Interviewer: How does a small helical binder grip a site where exposed aromatic rings sit beside bare backbone and positive charges? That is the problem posed by this bacterial TetR family transcriptional regulator.

The target sequence is: MRVMTNSIPQTERRRDALSKERIVEAAIEILDSSGESGLTFRALAARLATGSGAIYWHVANKDELLAAATDHIVARVMAEMAKSPGPREAVRTIALGVFDAIDVHPWVGAQMQRAPWHTSMLQIFDSLGRQLEALGVPQAAQFDAATALLSYILGVAGQNASNARMHGQDPDRAGVLAKTAAHWAQLDAEEYPFVTKVAHQMNDHDDTAQFLAGIDLILAGIEALR

The starting 80-residue minibinder is: MSYSSDELAEIADEYMEEFYEQFAGEDLDEDEENFAAAMYLVRRFRDPYPDADDESKRKIGEFFERFARGNGFDIDELLR

The two are predicted to dock like this:
């Protein structure tokens, strides 16, 4: 047996015991500050003052780490939903929480796109379904109702993230909306009668308020099925 | 001998120092390096640690299962 009696050099750099949870938390910090390209096992090891071997001991690869980081963010949303006073408000809390999570952490939306129906998506869908059951939605309608809510949430959040990427270095979202409204107002009203009619509403646009209005429209339709 | 998960992680760090020394000068992209490093750890842990007790061997087995599942390996083929 070769001498493998001592790991003193590595232990001199550690402050606390390393856990998968600490690795995931550090990964989220890197993802938020530097994006997915900044997330490397060497960057994690440096941030945690440990060796990269300790990282590999806890996580199999970068994809697992991204999935675990996404699950961590979604778990915060689910914890806030649990404080809701009833199932209707719980649905609104889940919806807004996921929408905000993707807005603040664009890599969450990207990860859900790459790995649909993994833990995060299942948690969101299952939670929505349980709230619809508590609302008294008939069992025969529960799957379609939960699917409609999930599709709306992810579709709007994904569209907002895509728009942010296209405008990349836009320091003035109000200015972008104003230019869009001006463009809509100048369209041919015979070709675009609705778009020209509502162009002024773009100036008063609030992404969160619009998102919740859509949730409330869907919930009103779902509640009519009771 | 009973090894904690933290002690096994420290041993993994020692094995990774071996890996970087052995593979110095290789031109690996990040994905290639991550896979090669993880496979190196699997190989090093596959050899019996001579004084590890059953509990420590179970923890090493869990590492093998995580790696196999995360990378699409059949665990029996991985450990043959």
């Amino acid at each position: 047996m070769r001498v493998m009696t001592n790991s003193i050099p590595q232990t001199e750099r550690r402050r606390d015991a390393l856990s998968k949870e600490r690795i995931v938390e550090a990964a989220i910090e890197i993802l938020d500050s530097s994006g997915e390209s900044g997330l490397t096992f060497r960057a994690l090891a440096a941030r945690l003052a440990t060796g990269s071997g300790a990282i590999y001991w806890h996580v199999a690869n970068k994809d697992e780490l991204l999935a675990a980081a996404t699950d961590h963010i979604v778990a915060r949303v689910m914890a806030e939903m649990a404080k809701s006073p009833g199932p209707r408000e719980a649905v609104r809390t889940i919806a807004l929480g996921v929408f905000d999570a993707i807005d603040v952490h664009p890599w969450v939306g990207a990860q859900m796109q790459r790995a649909p129906w993994h833990t995060s998506m299942l948690q969101i869908f299952d939670s929505l379904g349980r709230q619809l059951e508590a609302l008294g939605v008939p069992q025969a309608a529960q799957f379609d109702a939960a699917t409609a809510l999930l599709s709306y949430i992810l579709g709007v959040a994904g569209q907002n993230a895509s728009n942010a990427r296209m405008h990349g270095q836009d320091p003035d979202r109000a200015g972008v909306l104003a230019k869009t409204a001006a463009h809509w107002a100048q369209l041919d009203a015979e070709e675009y009668p609705f778009v020209t009619k509502v162009a002024h509403q773009m100036n008063d646009h609030d992404d969160t308020a619009q998102f919740l209005a859509g949730i409330d429209l869907i919930l009103a339709g779902i509640e009519a099925l009771r | 001998m009973s090894y904690s998960s933290d002690e096994l992680a420290e041993i993994a760090d020692e094995y990774m120092e071996e890996f970087y020394e052995q593979f110095a000068g290789e031109d690996l992209d990040e994905d290639e390096e991550n896979f090669a490093a993880a496979m190196y750890l699997v190989r090093r842990f596959r050899d019996p640690y001579p004084d590890a007790d059953d509990e420590s061997k179970r923890k090493i087995g869990e590492f093998f299962e995580r790696f196999a599942r995360g990378n699409g390996f059949d665990i029996d083929e991985l450990l043959r």

Designer: It lays three helices against the target's Tyr56 and Trp57 and the neighbouring stretch from Gly51 to Ala54, with the target's Arg42 and Lys62 at the edge. Every structure and binding outcome here is computed, not measured. Each mutant is compared with the parent, the best design so far.

Interviewer: What does Leu8→Arg do in the binder's first helix?

Designer: Predicted affinity falls sharply. Leu8 rests against the target's Trp57, and with arginine there is no reliable model of the complex. A charged group probably suits this spot poorly compared with a compact hydrocarbon.

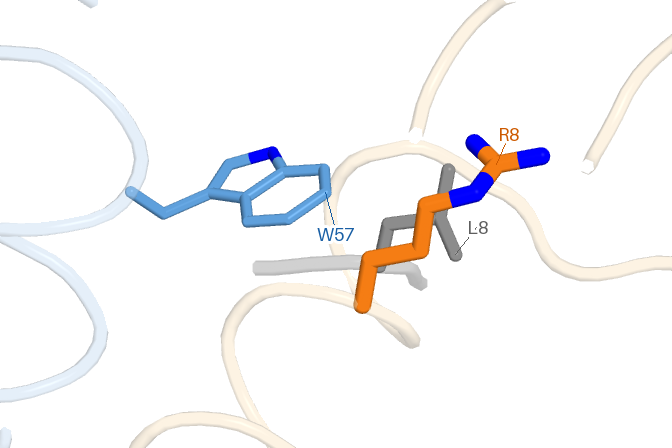
Leu8→Arg beside the target's Trp57, with the old side chain gray, the new one orange and target residues blue. Here and below, any dashes link polar atoms that lie close in one sampled model; the discussion ignores those that don't recur across predictions.

Interviewer: And Pro50→Glu, in a loop?

Designer: It is predicted to be tolerated. Neither residue makes lasting contact with the target. Hydrogen bonds from the binder's Ser5 to the target's Trp57, and from its Asp13 to the target's Gly51 backbone, disappear without evident cost.

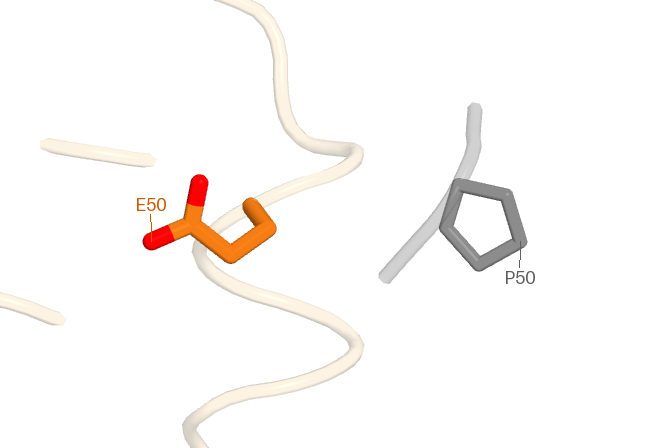
Pro50→Glu, with the old binder laid onto the new pose and no target residue near enough to draw.

Interviewer: What about Asp13→Thr/Asn34→Ile?

Designer: Predicted binding is far weaker, with no dependable placement of the binder. Asp13 had paired with the target's Arg14 and hydrogen-bonded to its backbone at Gly51, Gly53 and Ala54, while Asn34 had bonded to the target's Tyr56. The branched replacements may fit badly, but either change could be responsible.

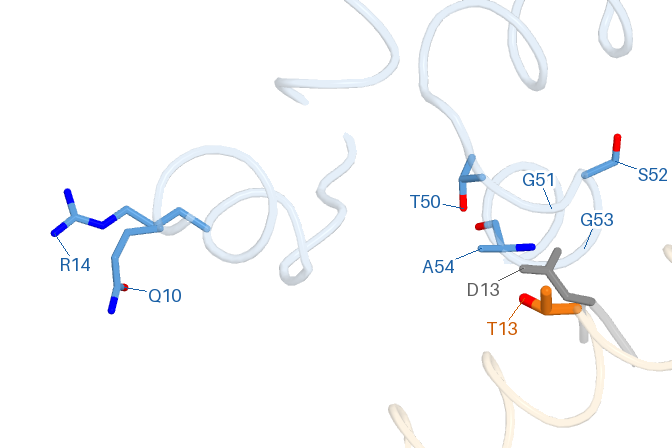
Asp13→Thr near the target's Arg14, Gly51, Gly53 and Ala54.

Interviewer: How does Ala37→Thr/Phe45→Leu fare in the second helix?

Designer: It ranks much worse. In the parent, Ala37 touches the target's Tyr56 and Phe45 lies against its Trp57; the mutant has no convincing bound arrangement. Crowding one ring or uncovering the other could explain that.

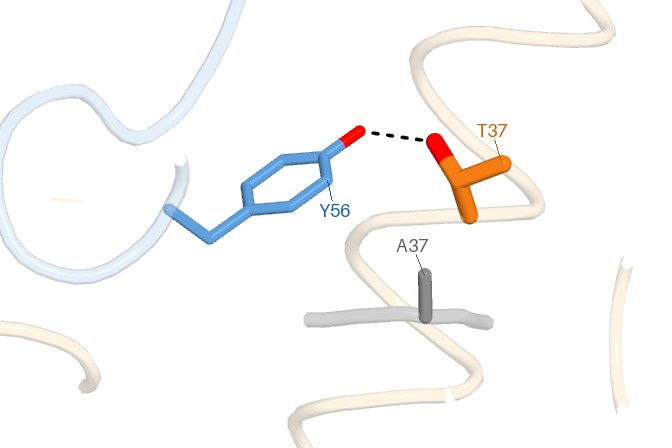
Ala37→Thr beside the target's Tyr56.

Interviewer: What happens with Asp13→Asn?

Designer: Predicted affinity rises, and this becomes the parent. Asn13 still nestles against the target's Gly51, Gly53 and Ala54 and bonds to the backbone of Gly53 and Ala54, though the Gly51 bond and the salt bridge to the target's Arg14 are gone. A neutral amide may be cheaper to bury here than a carboxylate.

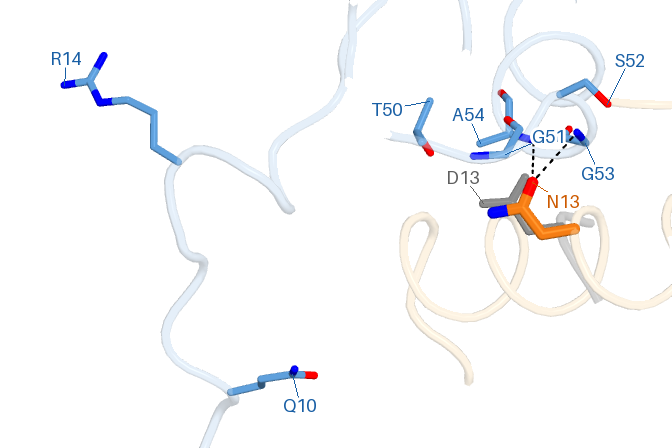
Asp13→Asn among the target's Arg14, Gly51, Gly53 and Ala54.

Interviewer: And Met16→Asn/Glu30→Tyr?

Designer: The pair is predicted to diminish binding. Met16 lay against the target's Gly53 and Tyr56, whereas the shorter Asn16 meets Ser52 and Gly53 and misses the ring. The binder's Tyr20 also loses its bond to the target's Ser52. Tyr30 improves on Glu30's faint contacts, reaching the target's Thr40 and Phe41 backbone, so lost packing at 16 is a plausible, unisolated cause.

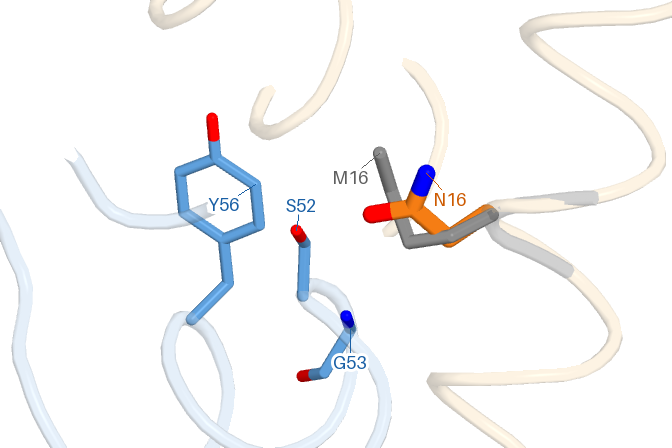
Met16→Asn by the target's Ser52, Gly53 and Tyr56.

Interviewer: What does Asn34→Asp do?

Designer: Predicted binding is about the same. Both side chains hydrogen-bond to the target's Tyr56, and their similar shapes probably make them interchangeable here.

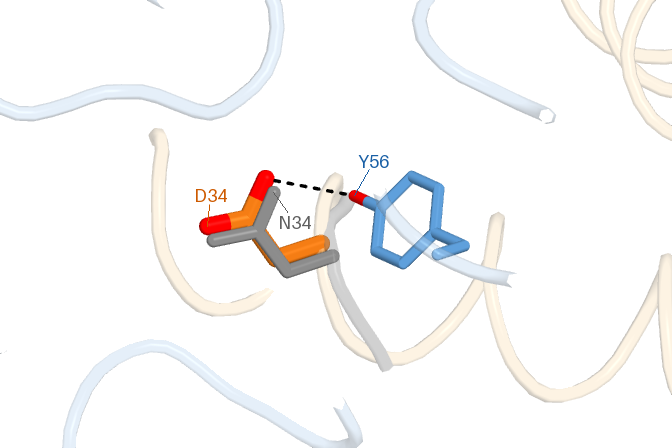
Asn34→Asp beside the target's Tyr56.

Interviewer: How about Tyr20→Asp/Glu30→Gln?

Designer: The ranking hardly moves. Position 20 trades a hydrogen bond with the target's Ser52 for a salt bridge with its Arg42, and Gln30 settles against the target's Thr40. Such edge contacts may gain little over contact with water.

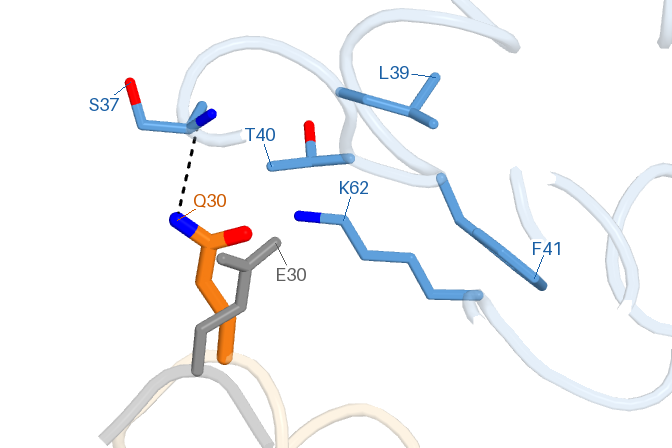
Glu30→Gln near the target's Leu39, Thr40 and Lys62.

Interviewer: And Tyr20→Leu/Ile60→Val?

Designer: These are predicted to be tolerated. Leu20 gives up the bond to the target's Ser52 and finds no steady replacement, suggesting that bond is dispensable. In the third helix, Val60 only grazes the target's Trp57, as Ile60 did.

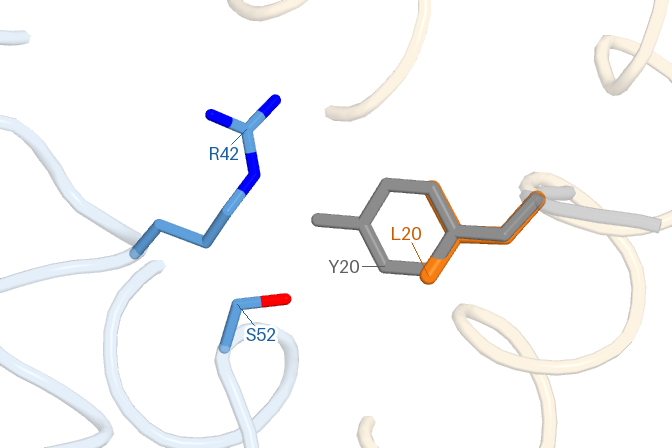
Tyr20→Leu near the target's Arg42 and Ser52.

Interviewer: What comes of Ala38→Met?

Designer: Predicted affinity holds level. Ala38 only brushes the target's Tyr56, while methionine lies against both Tyr56 and Ala60. There is room, but the extra contact may just offset the cost of restraining a flexible chain.

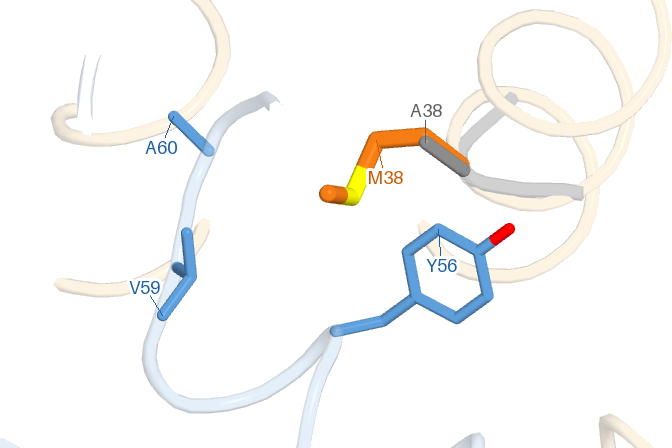
Ala38→Met beside the target's Tyr56, Val59 and Ala60.

Interviewer: What about Asn34→His/Tyr49→Phe?

Designer: This is predicted to boost binding, and it becomes the parent, keeping Asn13. His34 preserves the hydrogen bond to the target's Tyr56 and adds ring packing against Tyr56 and Asn61, although the binder's Ala37 slips off Tyr56. Loop position 49 has no steady target contact before or after. Histidine is the likelier contributor, but an effect of Phe49 on the binder's fold cannot be excluded.

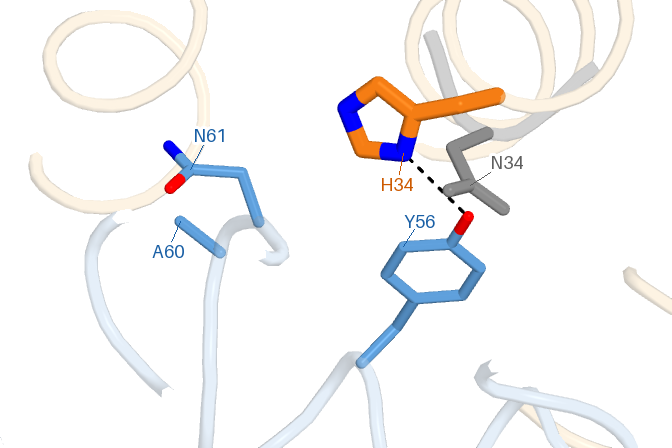
Asn34→His among the target's Tyr56, Ala60 and Asn61.

Interviewer: How does Ser4→Thr/Arg66→Gln compare?

Designer: Predicted binding is essentially unchanged. Position 4 stays clear of the target, and Gln66 loses the hydrogen bond that arginine made to the target's Trp57 backbone. That bond appears expendable in this setting.

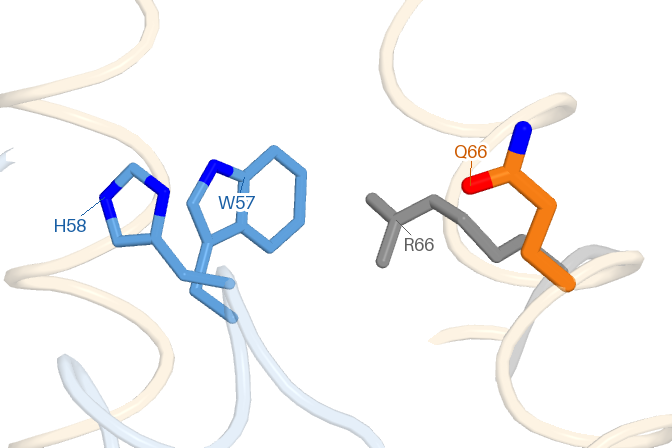
Arg66→Gln near the target's Trp57 and His58.

Interviewer: And Phe63→Val, in the third helix?

Designer: It is predicted to be severely damaging. Valine still touches the target's Trp57, and the binder's Ala37 even regains the target's Tyr56, so the contacts alone don't explain it. Presumably the larger ring fills space that valine cannot, at the interface or within the binder.

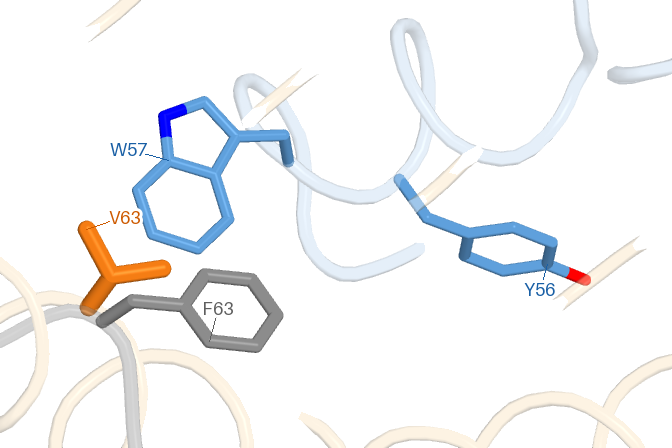
Phe63→Val beside the target's Tyr56 and Trp57.

Interviewer: What does Leu41→Ala/Phe63→Leu give?

Designer: Predicted affinity drops steeply, and no trustworthy complex emerges. Leu41 had covered the target's Tyr56 and Phe63 its Trp57. Shrinking both probably leaves gaps around the rings, though the blame cannot be divided.

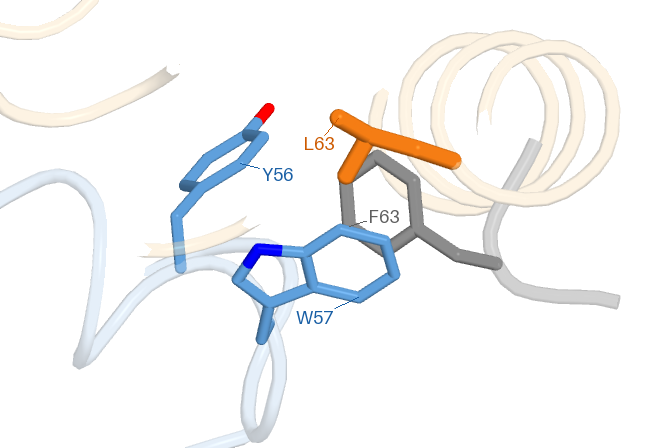
Phe63→Leu beside the target's Tyr56 and Trp57.

Interviewer: How about Pro48→Ile/Arg66→Gln?

Designer: It ranks worse. Position 48 stays away from the target, while Gln66 swaps the bond to the target's Trp57 backbone for contact with its Ala60. The binder's Phe67 leaves the target's Tyr56 and Ala60, and its Asn71 loses a bond to the Ala60 backbone. In exchange, the binder's His34 bonds to that backbone and its Ala37 returns to the target's Tyr56. Since Gln66 was tolerated earlier, losing the loop's proline may be what shifts the third helix.

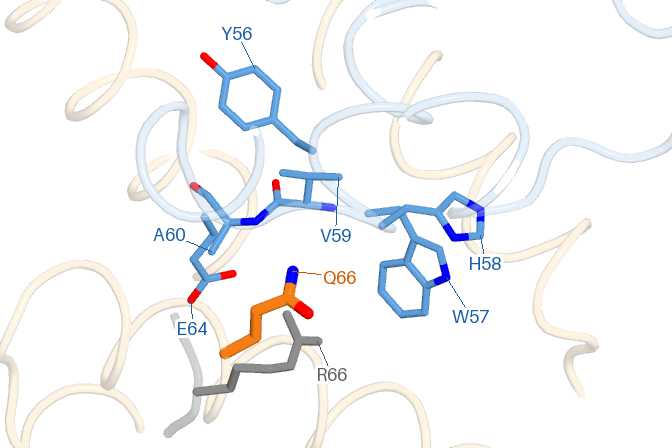
Arg66→Gln near the target's Tyr56, Trp57 and Ala60.

Interviewer: And Ser5→Leu/Arg66→Gln?

Designer: Predicted binding is weaker. Ser5 hydrogen-bonded to the target's Trp57, which leucine scarcely reaches, and Gln66 again lacks the backbone bond. Each bond has vanished before without penalty, so the cost may come from losing both, or from leucine itself.

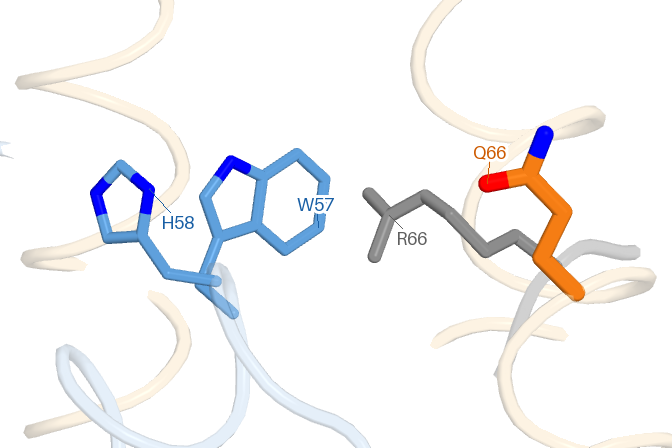
Arg66→Gln by the target's Trp57 and His58.

Interviewer: What does Asp6→Ala do?

Designer: It is predicted to be neutral. Asp6 only skims the target's Ala17 and Leu18, and alanine makes no lasting contact, so there seems little to lose.

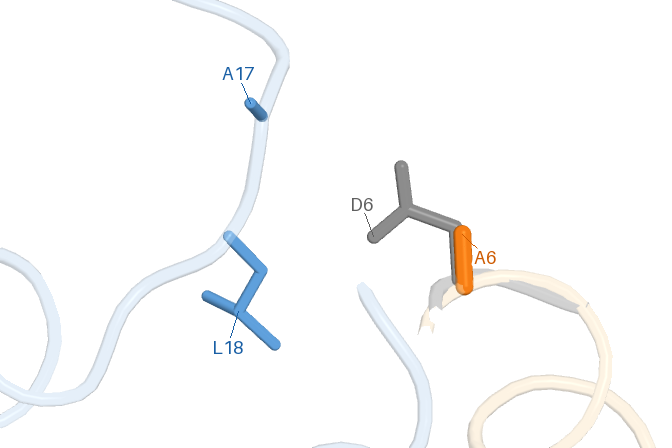
Asp6→Ala near the target's Ala17 and Leu18.

Interviewer: Which design comes out best overall?

Designer: The one carrying Asp13→Asn/Asn34→His/Tyr49→Phe. It ranks far better than the start, and its interface is predicted with confidence.

Its sequence is: MSYSSDELAEIANEYMEEFYEQFAGEDLDEDEEHFAAAMYLVRRFRDPFPDADDESKRKIGEFFERFARGNGFDIDELLR

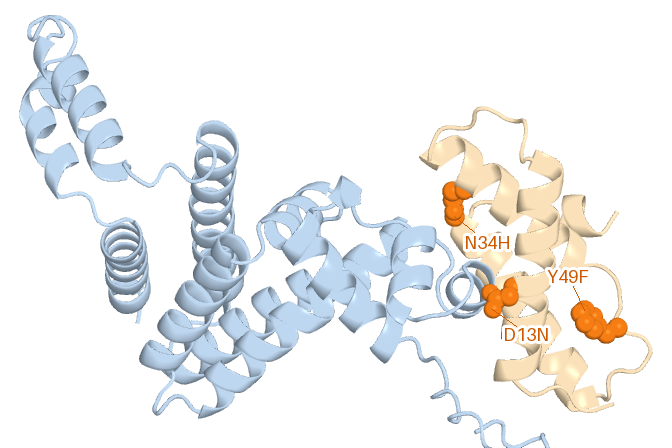
The final complex, with the target pale blue, the binder pale orange and side chains that differ from the start as orange spheres.

Interviewer: So what does this target want from a binder?

Designer: The predictions favor a close hydrophobic fit around its two rings. The binder's Leu8, Phe45 and Phe63 enclose the target's Trp57, while its Met16, Leu41 and Phe67 cover the target's Tyr56. The clearest evidence is for leucine over arginine at 8 and phenylalanine over valine at 63; support for 16, 41 and 45 comes only from paired changes, and 67 is never varied.

Among the binder's polar positions, they favor a neutral amide at 13, against the target's backbone at Gly53 and Ala54. At 34 they favor a hydrogen-bonding partner for the target's Tyr56, with histidine, alongside Phe49, doing best. Binder positions 6, 20, 38 and 50 look permissive, and added edge contacts bring no clear predicted gain.

The models argue against shrinking the side chains around the rings or putting arginine at 8. They also suggest caution about branched replacements at 13 and 34 together, and about replacing Pro48 or Ser5 when Arg66 is also gone.